User: My target is a DNA-binding response regulator from Pseudomonadota, possibly just one domain of it. Where does my 89-residue minibinder sit?

Target: MTDTRILIIDDHDLYRSGLRAALNASMPNAKIFEAGSIDEAMRGTADMLDVIVLDIRLPGLNGVEGITPLRKKWPLVPVLMLSSQNDPETVGLALERGAAGFVSKADAADKIVAAINLTLRGQFTASLAGGDAPLLRLTPRQCEVLDLLCQGLTNKLIARRLMLSENTVRVHVQGIFGFLQVTSRSEAIFAARSRGLIG

Starting binder: MARRGRLEREPPTWWLVPPEQVDQFVAKLRLRFEYSPGIYSEEERKEKLSEVRRRLEEARDRGEESLVKVRRVRDGDKVGYEVEVIPIR

The two are predicted to dock like this:
Amino acid sequence: MTDTRILIIDDHDLYRSGLRAALNASMPNAKIFEAGSIDEAMRGTADMLDVIVLDIRLPGLNGVEGITPLRKKWPLVPVLMLSSQNDPETVGLALERGAAGFVSKADAADKIVAAINLTLRGQFTASLAGGDAPLLRLTPRQCEVLDLLCQGLTNKLIARRLMLSENTVRVHVQGIFGFLQVTSRSEAIFAARSRGLIG
Amino acid sequence: MARRGRLEREPPTWWLVPPEQVDQFVAKLRLRFEYSPGIYSEEERKEKLSEVRRRLEEARDRGEESLVKVRRVRDGDKVGYEVEVIPIR
């Protein structure tokens, strides 16, 4: 597990440090970027990100309002929202703006790390929505990975083509296999074509 | 002026919806429709949601999974969703 690039946007220094420590323990090769605000994140120089973890409550610009500029700067990078308390209206606005999912800041750090891993696999995470089993999905990025995989490109070439880390491509491929319920590239290609996921 | 009013179609997301998760998926889709009022009227959104629910329930009644293609569309600042239910064969 190497080279996963995670941006954490949260203005609470202690909370952010705790989450960083949990991520370092669970994902020791991950590259973790931090920002205390949307403005700080937008000034950052990271050119490749695999996931953004965004607190809803930020000083100045509301975190939900931050989804749009973040998606403009990193168009296919999933944004996982962190929230202390959410209502359906706030969830709806975040989904309208394109958030990949939600997780409660009240959850233990290992559950938040698990939500980050699910988001990297393209699975929707909504711990505050009370869902028992996650809904399986294939994200737009995973569709691009699948298309290139079906063209015969290696994970390295896919990573170069899509400006992703090779480790992130590997995680996407595993998520694709899970979505298709297969265990090999040959099976994935066959399933994708027979189900009409690729043209 | 040629670009004003054109729908921008974002890349789609695919969902796997087994029979036991139909209600869960419809609830999630409902939130997206309710919070995307700009392109489609309330009546149009309700009608689209009812159609998607009906198709998913028909598949559930047969014990079948469905693939659901969900695509966000934009018209300037207005947002909408296009949804297609594709039975698994």

Model: It covers a target loop around L135 to L138 and helical surfaces around E96 and F179. Binder W14 and L16 pair with that loop through backbone hydrogen bonds. All structures and binding effects here are computed, not measured. The template, meaning the best design so far, begins as your starting binder.

User: If we introduce W15Y and S36G, should we expect improvement?

Model: Binder W15 rests on target F124, L135 and R137, while loop residue S36 grazes target E96. No, expect a decline. No reliable pose emerges, so contacts cannot explain the result.

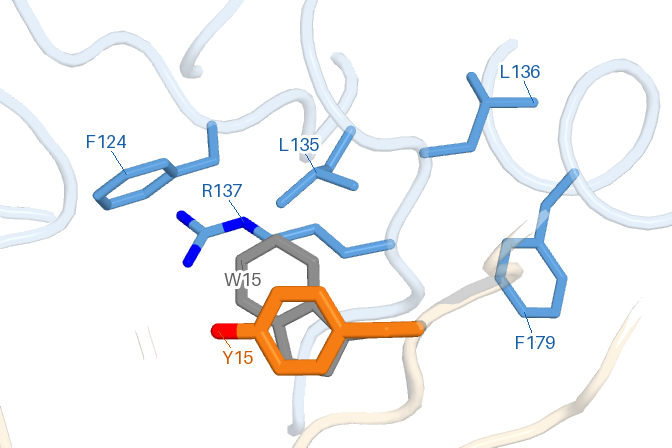
W15Y, with the old side chain gray, the new one orange, and target residues including F124, L135 and R137 blue. Only one of the repeated predictions is pictured each time, with dashes for its possible hydrogen bonds; a bond that most other predictions lack is treated as absent in the text.

User: Is the W14Y, L67Y design a stronger binder than the template?

Model: W14, on the binder's first strand, touches target L138, F179 and L197; L67, on the second, touches target F179 and R195. No, it is predicted to be weaker. Y14 adds target C143 and Y67 hydrogen-bonds to target R195, but binder E10 loses a salt bridge and Y81 a hydrogen bond. Those losses may outweigh the local gains.

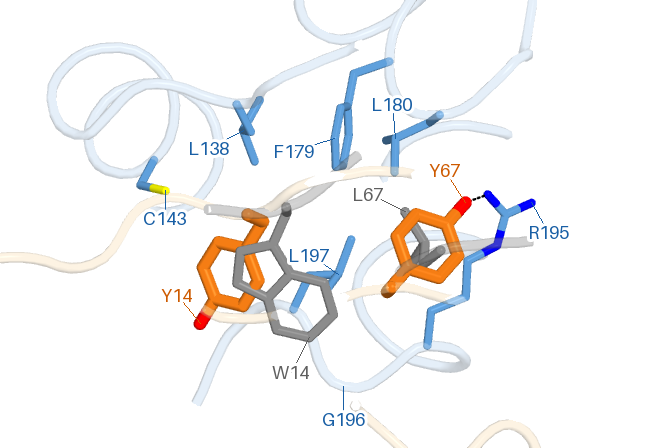
W14Y and L67Y beside target L138, C143, F179 and R195.

User: Label T13W, W14L and Q24W together as gain, loss or neutral.

Model: Binder T13 touches target R137, W14 occupies the target's F179 patch, and Q24, in the first helix, hydrogen-bonds to the target's A133 backbone. A predicted loss. W13 adds target T139 and P140 and L14 keeps its partners, but W24 drops the hydrogen bond and the pose shifts. The reshaped surface may fit less well.

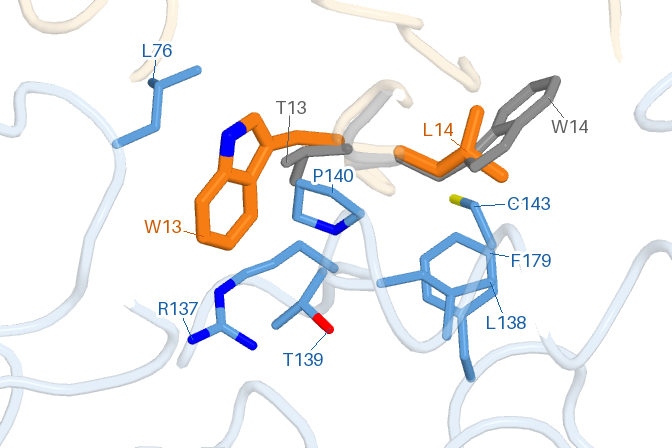
W14L and T13W near target R137, L138 and P140, with the old binder overlaid on the new pose.

User: True or false: W15Y, L67Y and R89E strengthen binding.

Model: Binder W15 lies against the target loop and L67 against target F179 and R195; terminal R89 has no lasting contact. False; predicted binding gets weaker. The binder's placement becomes uncertain, leaving the cause open.

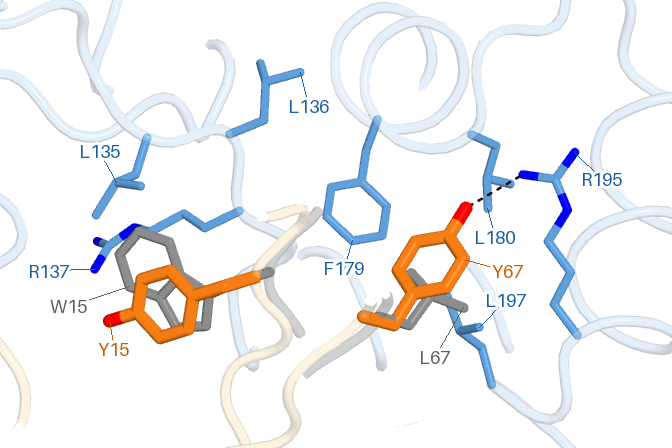
W15Y and L67Y with target L135, R137, F179 and R195.

User: Which direction does affinity move with Q21F and Y35H?

Model: Binder loop residue Q21 hydrogen-bonds to the backbone of target A133 and P134, while helical Y35 covers target E89, G92, L93 and E96. Downward, by prediction. F21 touches target P134 and L135 but has no side-chain group for those bonds, and H35 retains only target E96. Either loss could be responsible.

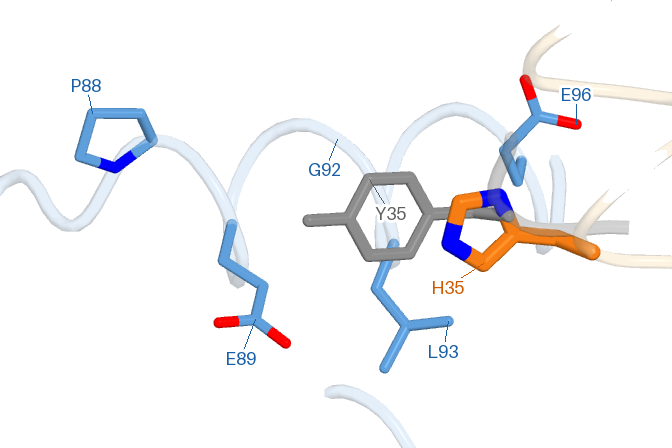
Y35H facing target E89, G92, L93 and E96.

User: My colleague thinks the Q21M, P37N design binds more poorly than the template. Is that true?

Model: Binder Q21 makes those backbone bonds, and loop residue P37 brushes target E96. Yes, the prediction agrees with your colleague. M21 only rests on target L135, and N37 has no stable partner. As with phenylalanine, losing glutamine's amide is a plausible cost.

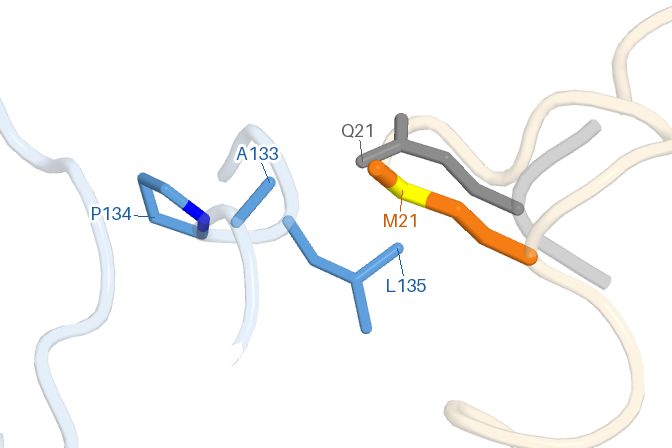
Q21M beside target A133, P134 and L135.

User: Should we expect improvement from P12F, W15Y and R72Y?

Model: Binder P12 skims the target around P140, W15 spans target F124, L135 and R137, and second-strand R72 bonds to the backbone of target E96 and R97. No, expect a decline. F12 remains peripheral, Y15 keeps only target R137, and Y72 packs without the hydrogen bonds. The smaller ring at 15 and the missing bonds may both matter.

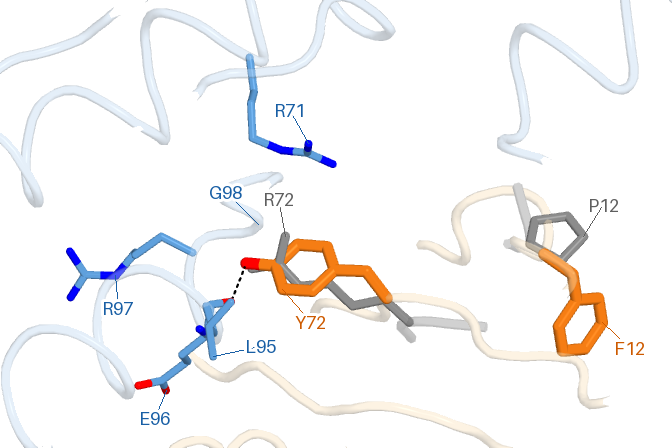
R72Y and P12F, with target R71, E96 and R97.

User: Is the Q21F, F25L design stronger than the template?

Model: Binder Q21 and helical F25 both lean on target L135, with Q21 also bonding to the nearby backbone. No, it is modelled as weaker. There is no dependable pose to explain why, though the amide at 21 is again absent.

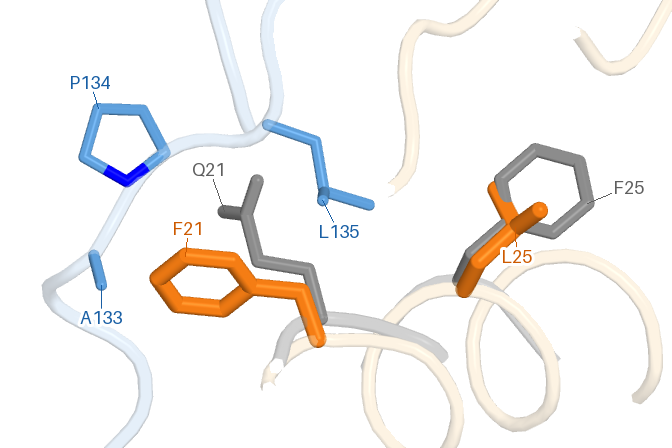
Q21F and F25L around target A133, P134 and L135.

User: Is K28L with R89E a gain, a loss or neutral?

Model: K28, in the binder's first helix, touches target F124 and L135; binder R89 has no regular partner. A predicted gain, so both edits enter the template. L28 meets target L95, F124 and L128, binder Q24 gains a backbone bond to target G131, and binder E89 stays unengaged. Leucine probably suits this hydrophobic patch better than charged lysine, although the edits are not separated.

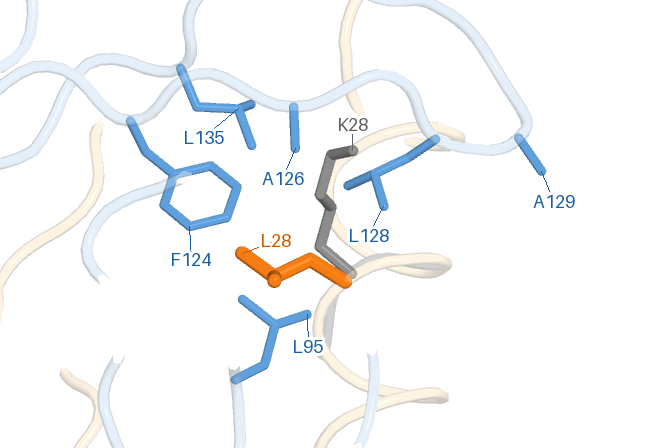
K28L among target L95, F124, L128 and L135.

User: True or false: W14Y, W15Y and L67Y strengthen binding.

Model: Binder W14 and L67 share target F179, while W15 touches target F124, L135 and R137. False; computed binding weakens. Y14 adds target C143 and Y67 bonds to target R195, but Y15 misses target F124 and binder Q24 loses its bond to target G131. A looser hold on the loop may be the cost.

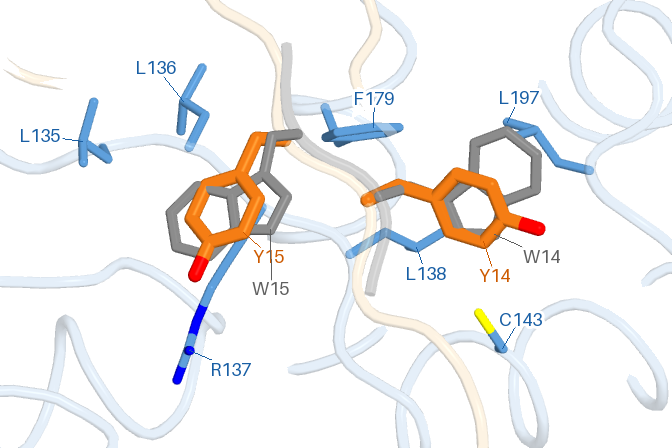
W14Y and W15Y along target L135, R137, L138 and F179.

User: Where does affinity go with T13F and E65Y?

Model: Binder T13 now touches target P140, and loop residue E65 hydrogen-bonds to target Q181. Predicted affinity stays about level, and the template is unchanged. F13 spreads over target R137, T139 and P140, while Y65 trades the bond for packing. The effects may cancel, or both may be small.

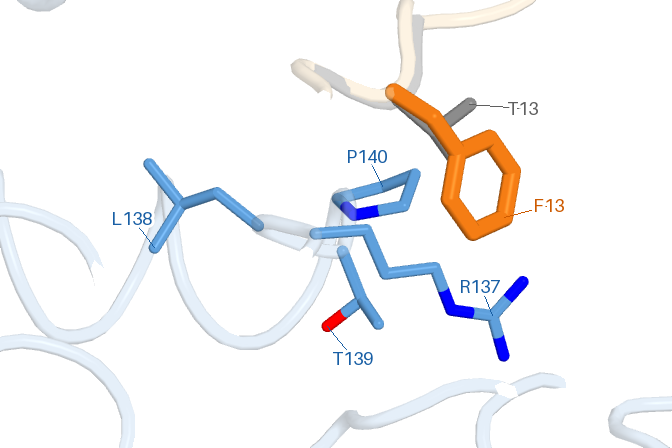
T13F beside target R137, T139 and P140.

User: My colleague expects W14Y, A27E and R71T to weaken binding. Do you agree?

Model: Binder W14 sits on target L138, F179 and L197, helical A27 touches target A129, and the binder's own R71 has no persistent contact. No, binding is predicted to be stronger, and all three edits join the template. Y14 keeps the backbone pairing and adds target C143, E27 adds target L128, and T71 stays unengaged.

The extra packing may help, but no edit earns sole credit. The weaker designs containing W14Y also carry L67Y, so its companions seem to matter.

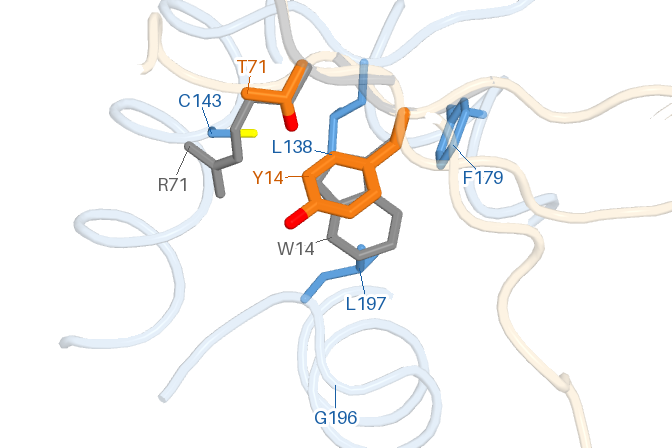
W14Y and R71T, with target L138, C143, F179 and L197.

User: If we introduce Y14R, Q21Y and Y35Q, should the binder improve?

Model: Binder Y14 occupies the target's F179 patch, Q21 bonds to the target's P134 backbone, and Y35 covers the target helix around G92. No, expect a large decline. No trustworthy pose results, so I can only infer that a charge in a hydrophobic patch, a lost amide and a lost ring could each hurt.

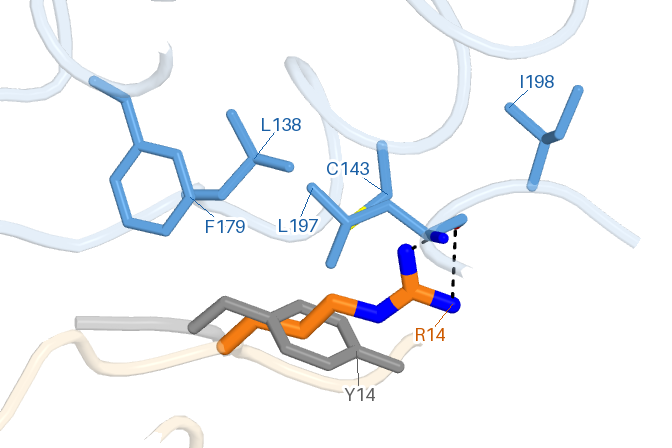
Y14R near target L138, C143, F179 and L197.

User: Is the L16V, E27M, R32E design stronger than the template?

Model: Binder L16 pairs with target L136 and touches F179 and Q181. Binder E27 meets target L128 and A129, and R32 rests on target L95 near the like-charged R137. No, it is predicted to be far weaker. Without a settled pose, the cause is unclear. Reversing the charge at 32 looks attractive, but the shorter side chains at 16 and 32 might sacrifice packing.

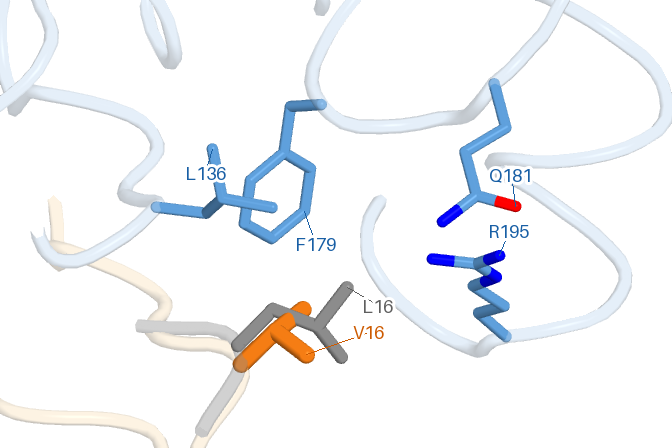
L16V beside target L136, F179 and Q181.

User: Label P12I, L28K and E65K together as gain, loss or neutral.

Model: Binder P12 skims target L138 and P140, L28 sits against target L95 and F124, and E65 bonds to target Q181. A large predicted loss. I12 remains marginal and K65 keeps the bond, but K28 exchanges target L95 for L135, and binder Q24 loses its bond to target G131. This mirrors the K28L design, supporting a preference for leucine without isolating it.

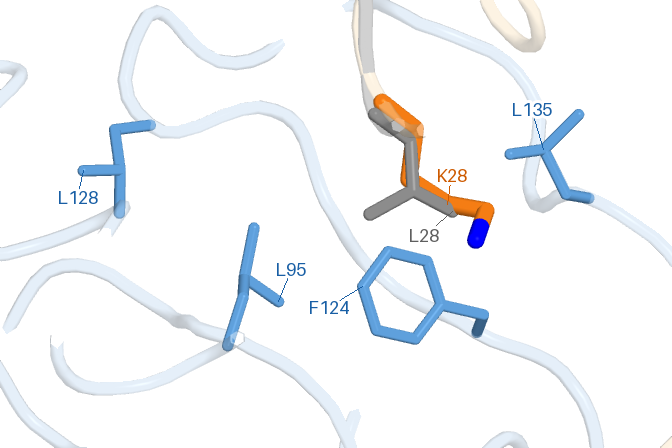
L28K among target L95, F124, L128 and L135.

User: True or false: P12L and Q24Y strengthen binding.

Model: Binder P12 lies lightly against target L138 and P140, while Q24 bonds to the backbone of target G131 and A133. False; expect weaker binding. L12 makes only glancing contacts, and Y24 keeps the packing but replaces those bonds with a bond to the target's A126 backbone. Glutamine's compact amide probably fits this loop better.

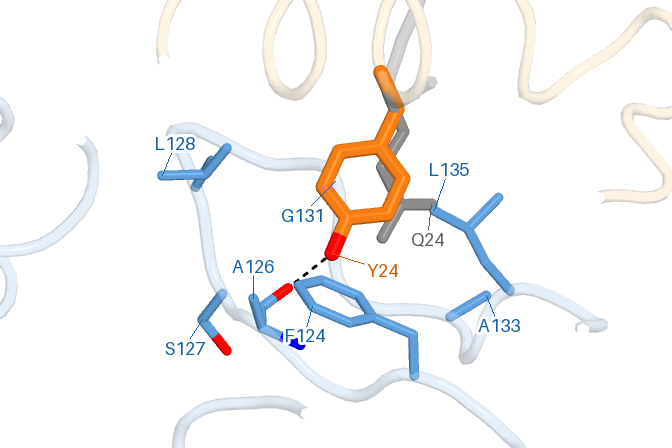
Q24Y with target A126, L128, G131, A133 and L135.

User: Which way does affinity move with Q24K, Y35A and R72F?

Model: Binder Q24 holds the target loop, Y35 covers the target helix, and R72 now forms a salt bridge and a backbone bond with target E96. Sharply downward, by prediction. K24 keeps the bond to target A133 but loses G131, A35 reaches only target G92, and F72 scarcely meets target E96. Loosening the loop and helix together probably explains the size of the drop.

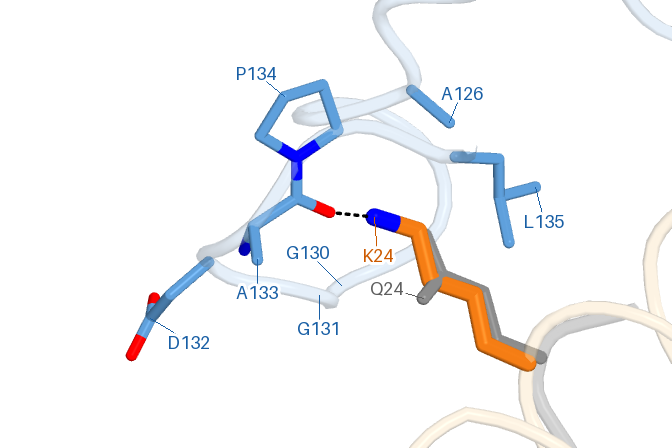
Q24K beside target G131, A133 and L135.

User: Which design is best overall?

Model: The one carrying W14Y, A27E, K28L, R71T and R89E. It is predicted to bind far better than the start, with a confidently modelled interface.

Final binder: MARRGRLEREPPTYWLVPPEQVDQFVELLRLRFEYSPGIYSEEERKEKLSEVRRRLEEARDRGEESLVKVTRVRDGDKVGYEVEVIPIE

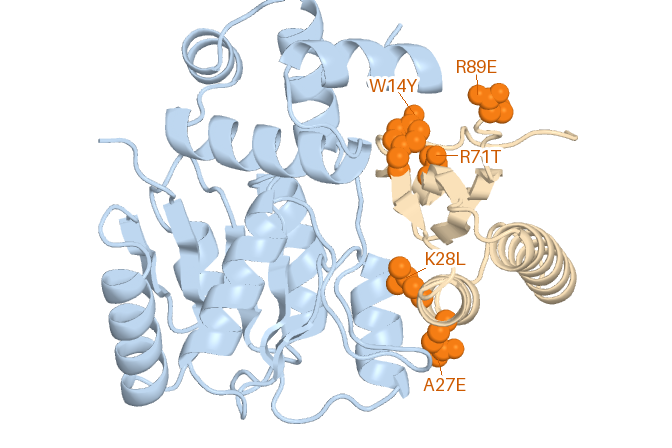
The final complex, with the target pale blue, the binder pale orange, and side chains that differ from the start as orange spheres.

User: What does this target want from a binder?

Model: The edits come in groups, so preferences at single positions are inferences. The predictions favor a binder strand paired with target L136 and L138, carrying an aromatic ring at 14, tryptophan at 15 and leucine at 16. They favor glutamines at binder 21 and 24 to hydrogen-bond with the target loop's backbone, and leucine at 28 against target L95 and F124, with glutamate accommodated at 27. On the target helix around E96, they favor the broad ring of binder Y35 and the polar bonds of R72.

They argue against a positive charge at binder 14 or 28, tyrosine at 15 or 67, a smaller side chain at 35, and trading the hydrogen-bonding side chains at 21, 24 or 72 for hydrophobic bulk.